# Substitutions in a minibinder directed at a Bacillales BIG2 domain-containing protein

A tyrosine in one of the target's strands was the only aromatic side chain against which the starting binder rested. The target was a BIG2 domain-containing protein from Bacillales, possibly a single domain of it, and the binder was an 88-residue miniprotein. All structures and binding outcomes came from computation, and none was measured experimentally.

Target sequence: MDVTEQANYVSADESVATVNGTGQITAVGSGSTQITVSYEGETATVDVTVEEEEEDPELQSISAEPSNVTLEQGESQNVTVNANYE

Starting binder: MSYRIKRVIIEFSKPVPPEKQDEVIEEIEDAIEALLDANDIDESELEFEVYPDDDRIKVAIDPLTNKDNVYSVITKIAVAALAIISSS

This is the structural model for those sequences.
Amino acid sequence: MDVTEQANYVSADESVATVNGTGQITAVGSGSTQITVSYEGETATVDVTVEEEEEDPELQSISAEPSNVTLEQGESQNVTVNANYE
Amino acid sequence: MSYRIKRVIIEFSKPVPPEKQDEVIEEIEDAIEALLDANDIDESELEFEVYPDDDRIKVAIDPLTNKDNVYSVITKIAVAALAIISSS
């Protein structure tokens, strides 16, 4: 029986994890917190541990260099030039 | 930085008498398996264990991916188990 929309959710520390009104949890920062789930006077305590993932900081940098093409190290080498579309 | 849920332990305020624990655990395990199937989550995406600790039942969940459906099922499991324990 799915009553997740009728339950209440509260996170004890939103800097670690948040929860919305439909029960969706979002990991925010490393640590541990408790999400209290209550429905009609009964409770469950959801103890959540969050850790960091390592990731490469890069997607934003592709705009680097249309302006100084000759020095660019990115993958822009191909669209080409064109020489001959006319 | 990105962050992931490493581990979840769900605890319930209502005790379950030792003589009922095996039956309640099996009901919770069946409910979890049905929830995973309904949400297209296979065993490579989430591991769980339902076990007794003294007179309480606990659910341990290790989410193996950070997909929305995996994270949302954690609270669905908590509510389903809560309903089962509350009616025991």
């Amino acid at each position: 029986m799915d009553v997740t929309e009728q339950a209440n959710y509260v996170s004890a520390d939103e800097s670690v994890a948040t929860v919305n009104g439909t029960g969706q949890i979002t990991a925010v920062g490393s640590g541990s917190t408790q999400i209290t789930v209550s429905y009609e006077g009964e409770t469950a305590t959801v103890d959540v541990t969050v850790e960091e993932e390592e990731e490469d900081p890069e997607l934003q940098s592709i705009s680097a260099e249309p302006s100084n093409v000759t020095l660019e190290q990115g993958e822009s080498q191909n669209v080409t030039v064109n020489a001959n579309y006319e | 930085m990105s962050y992931r849920i490493k581990r979840v332990i769900i605890e319930f305020s209502k005790p379950v008498p030792p003589e009922k624990q095996d039956e309640v655990i099996e009901e919770i395990e069946d409910a979890i398996e049905a929830l995973l199937d309904a949400n297209d989550i296979d065993e490579s995406e989430l591991e769980f264990e339902v076990y007794p600790d003294d007179d309480r039942i606990k659910v341990a969940i290790d989410p193996l991916t950070n997909k929305d459906n995996v994270y949302s099922v954690i609270t669905k499991i908590a509510v389903a188990a809560l309903a089962i324990i509350s009616s025991s």

The binder's first strand and flanking loops paired through backbone hydrogen bonds with the target segment from T43 to E53. Its second helix lay against target residues including that tyrosine, Y9, along with V3, T4 and I25. Each trial was compared with the best design so far, called the parent sequence. Substitutions always refer to the binder.

## The second helix and the paired strand

In trial 1, the likely effect of I74M was that binding became neither stronger nor weaker. The helix isoleucine had touched target I25, whereas methionine found no steady partner. Binder V8 gained contacts with target V46 and V48, which may have compensated.

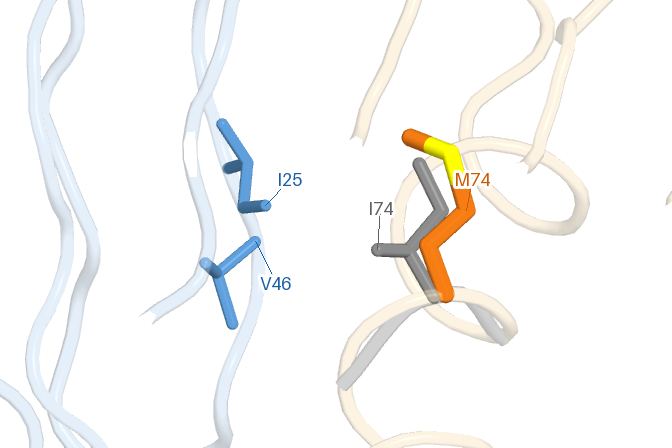
I74M near target I25 and V46, with the old side chain gray, the new one orange and target residues blue. Dashes in these pictures mark polar contacts in a single prediction; the text follows the consensus of the predictions, so the two can differ.

In trial 2, the K6E and E11K variant showed unchanged predicted binding. Both strand positions kept their backbone bonds. E6 placed a negative charge beside target E51, and binder R4 lost its salt bridge to that residue, while K11 formed one with target D47. The electrostatic changes may have cancelled.

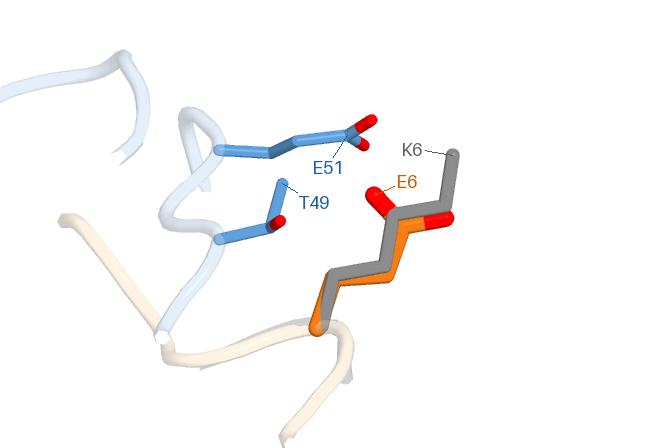
K6E with target T49 and E51.

With Y71N and A78L in trial 3, predicted affinity stayed put. Position 71 remained marginal to the interface, but the larger L78 reached target V37 and V46, which alanine had only grazed. Helix residues I74 and T75 both lost contact with target I25, so hydrophobic packing appeared to shift rather than grow.

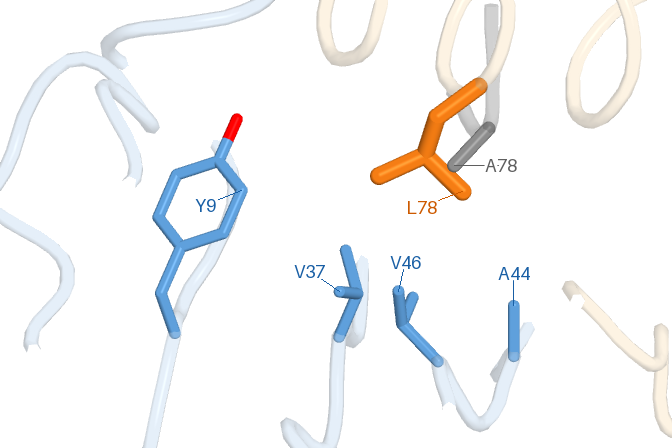
A78L with target Y9, V37, A44 and V46.

## The amino terminus, strand and helix flank

Following S2N and R7W in trial 4, the modelled complex held as before. N2 reproduced the serine's contacts with target E53. W7 kept the backbone bond to target T49 and added packing and another hydrogen bond there, without evident benefit.

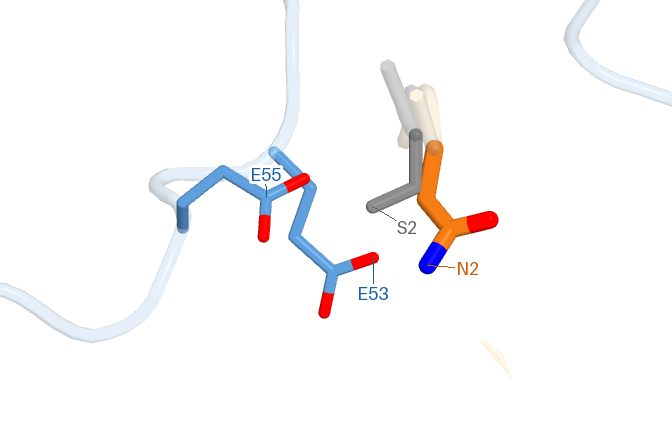
S2N with target E53 and E55.

In trial 5, I5V and D68N were predicted to make binding neither stronger nor weaker. The shorter valine on the strand still met target V48 but no longer reached I25. In the helix, N68 made a backbone hydrogen bond to target Q24, which the aspartate had scarcely contacted.

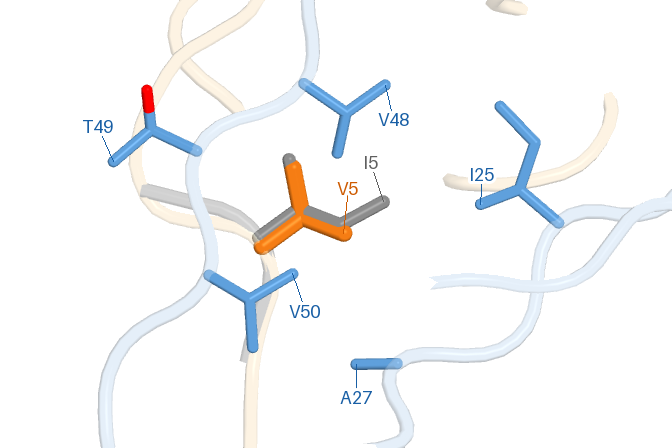
I5V with target I25, A27, V48, T49 and V50.

The E11A and D68N variant of trial 6 showed unchanged computed binding. N68 again hydrogen-bonded to target Q24. A11 preserved the backbone bond to target T45, suggesting that pairing there did not need the glutamate side chain.

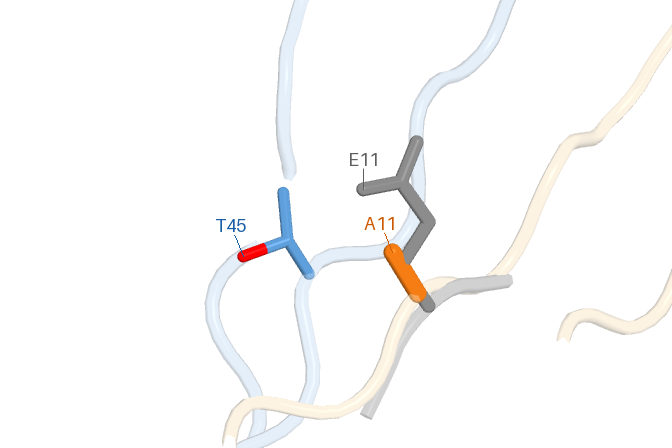
E11A with target T45.

With K76N in trial 7, expected affinity remained level. Asparagine rested against target T4 as lysine had, so this helix contact apparently required neither length nor positive charge.

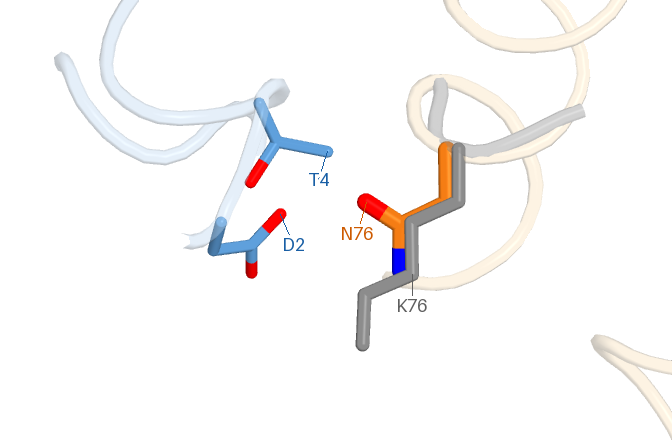
K76N with target D2 and T4.

After K6M and R7Y in trial 8, the predicted complex was as stable as before. M6 retained contact with target E51 but lost side-chain contact with T49, where Y7 added packing and a hydrogen bond. Both backbone bonds survived. Binder R4 again lost its salt bridge to E51 with no net penalty.

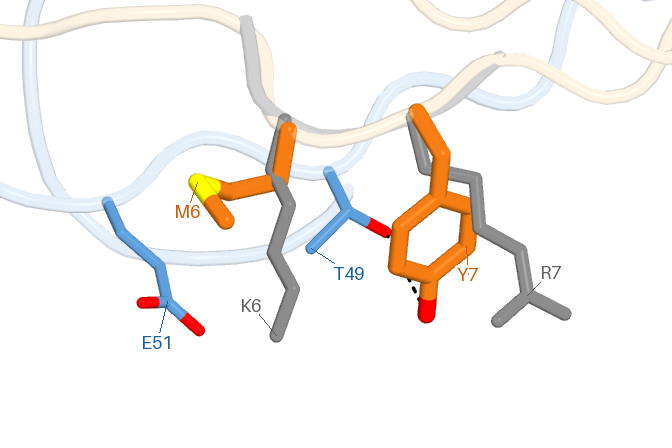
K6M and R7Y with target T49 and E51.

In trial 9, S72V probably left binding strength where it was. Valine settled against target Q24, which serine had only brushed, and binder K76 gained a salt bridge to target D2. These additions along the helix brought no detectable advantage.

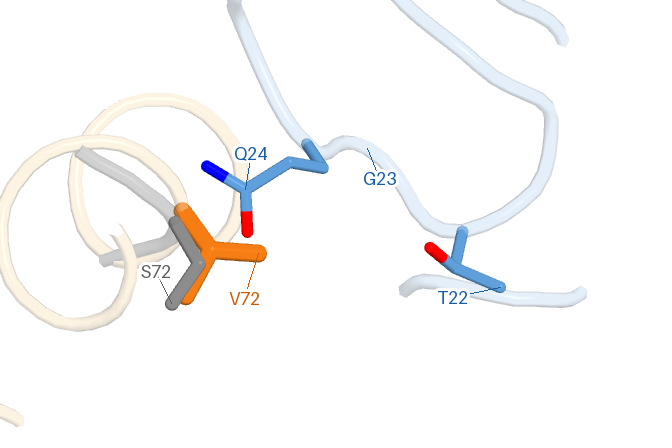
S72V with target T22, G23 and Q24.

The S2A variant of trial 10 showed no change in predicted binding. Alanine kept the backbone bond and packing with target E53, indicating that the serine hydroxyl was dispensable in this sequence.

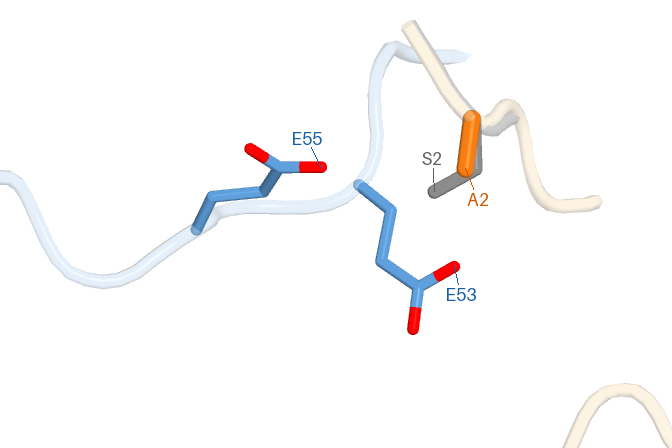
S2A with target E53 and E55.

## The strand and the end of the second helix

With V8A and L82I in trial 11, predicted affinity increased. Strand position 8 only skimmed target V46, D47 and V48 both before and after. Near the end of the helix, L82 had met only target E42 and T43, whereas I82 also reached V37, Y39 and A44. Binder S13 and N66 gained hydrogen bonds to target E42 and E53, respectively.

The β-branched isoleucine plausibly fitted this largely hydrophobic patch better, and the smaller A8 may have let the binder settle differently. Neither substitution was tested alone, so the gain could not be assigned to one. Both were carried into the new parent sequence.

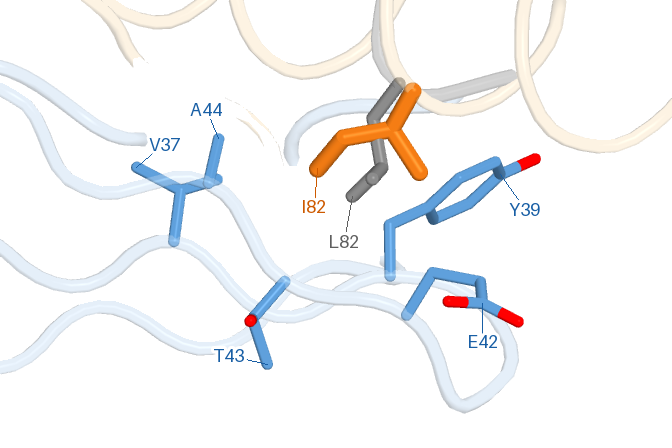
L82I with target V37, Y39, E42, T43 and A44, with the old binder laid onto the new pose.

After R7K and I9T in trial 12, the modelled complex neither strengthened nor weakened. The two positions bonded to target T49 and D47 through the backbone alone, and both bonds persisted. Binder S13 lost one hydrogen bond to target T43 without apparent cost.

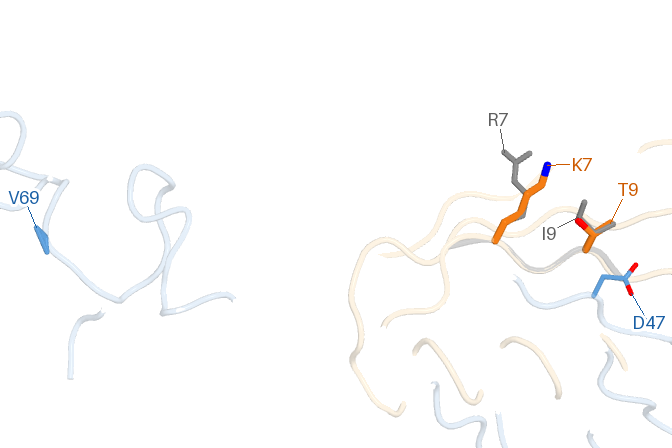
R7K and I9T with target D47 and V69.

## The amino-terminal loop, helix face and strand

In trial 13, the likely effect of S2N alone was that binding stayed the same. Asparagine kept the backbone bond to target E53 and added packing that serine lacked in this parent sequence, apparently too little to matter.

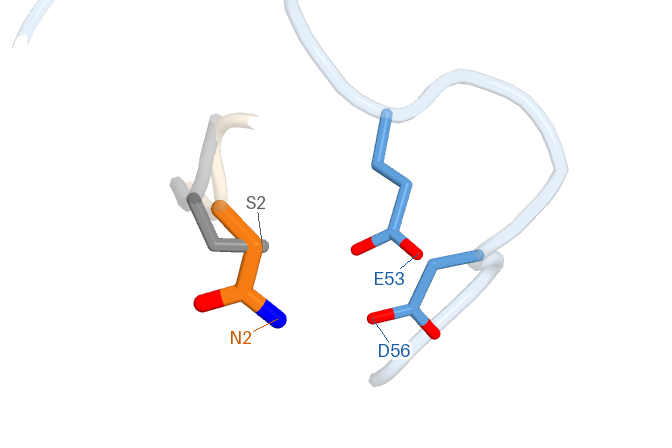
S2N with target E53 and D56.

The S72I and I74K variant of trial 14 showed greatly reduced predicted binding. I72 lay against target Q24, as serine did in this parent sequence, but K74 lost the isoleucine's contact with target I25. On the strand, binder R4 lost its salt bridge to target E51, and K6 its packing with T49.

Methionine at position 74 had also lost the I25 contact, without penalty, so the more plausible cause was a charge introduced into hydrophobic surroundings. Valine had been tolerated at position 72, but a contribution from the larger I72 could not be excluded.

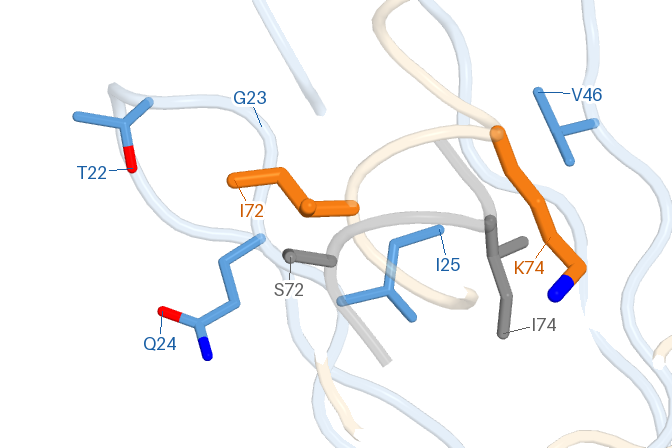
S72I and I74K with target T22, G23, Q24, I25 and V46.

With I9T alone in trial 15, computed affinity held steady. Threonine, β-branched like isoleucine and well suited to a strand, maintained the backbone bond to target D47. Binder I82 lost its contact with target E42, suggesting that this contact was not essential.

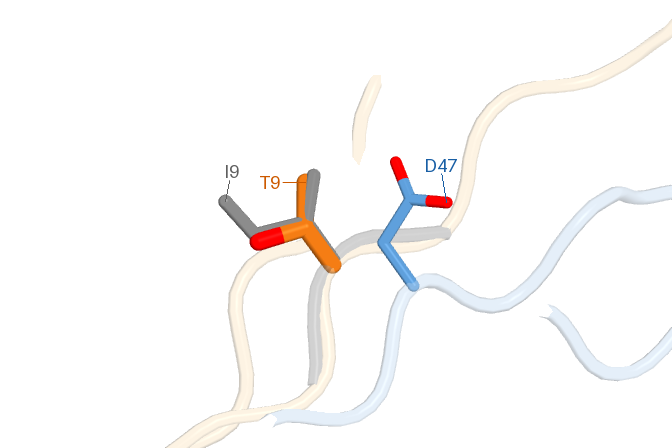
I9T with target D47.

Owing to M1S in trial 16, the predicted complex strengthened. Methionine had leaned on target E52, whereas serine hardly reached it. Binder S2 gained a hydrogen bond to target E53, and Y3 lost contact with target S30. A small polar residue may have suited this acidic stretch better, although the contacts explained the gain only in part. M1S joined the parent sequence.

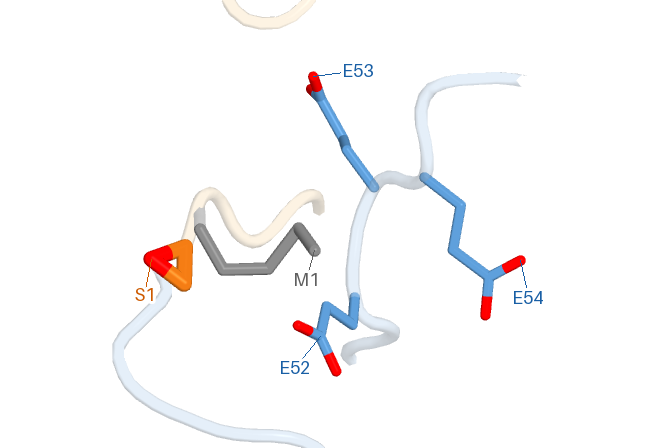
M1S with target E52, E53 and E54.

In trial 17, E11M was expected to make binding neither stronger nor weaker. Methionine kept the backbone bond to target T45 and removed a negative charge near D47, while binder Y3 regained target S30. The repulsion was probably minor.

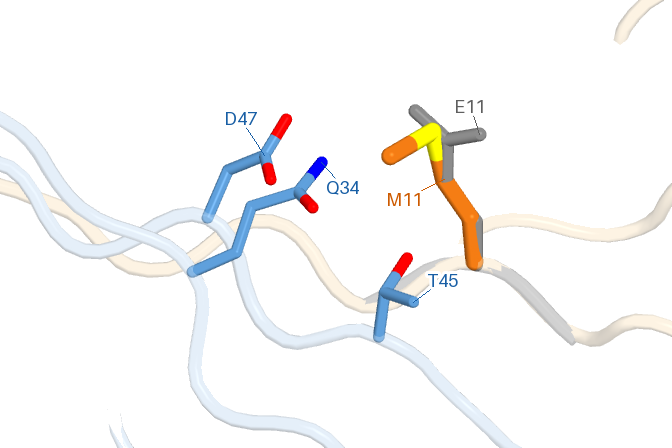
E11M with target Q34, T45 and D47.

## The complete interface

The best design carried M1S, V8A and L82I. It was predicted to bind far better than the starting binder, and its interface was modelled with confidence.

Final binder: SSYRIKRAIIEFSKPVPPEKQDEVIEEIEDAIEALLDANDIDESELEFEVYPDDDRIKVAIDPLTNKDNVYSVITKIAVAAIAIISSS

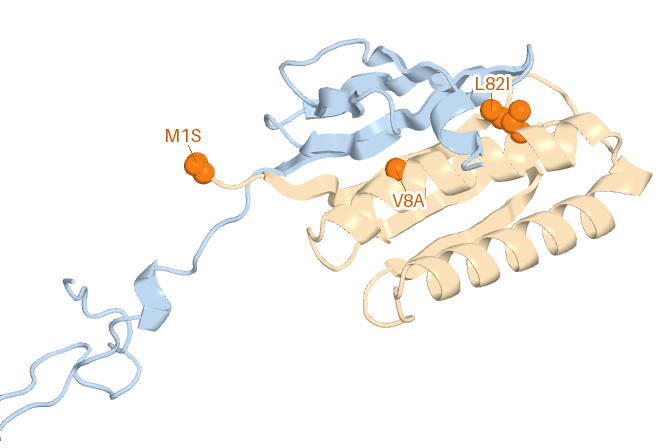
The final complex, with the target pale blue, the binder pale orange and side chains that differ from the start as orange spheres.

The predictions favored a binder strand paired with target T43 to E53, through backbone bonds from positions 2, 4, 6, 7, 9, 11 and 13. Positions 2, 6, 7, 9 and 11 tolerated varied side chains, and extra contacts there brought no clear gain. Packing came from binder Y3 against target A27 and V50, I5 against I25 and V48, I10 against V46, and F12 against A44. Of these, only position 5 was varied, and it accepted valine.

On the helix, the best design placed T75 against target Y9 and I25, and V79 against V3 and Y39, although neither was varied. The predictions favored isoleucine at position 82, covering target V37, Y39 and A44, together with alanine at position 8. They also favored serine over methionine at position 1, beside the target's glutamates. Position 74 was best kept nonpolar, and the combination to avoid was lysine there with isoleucine at position 72.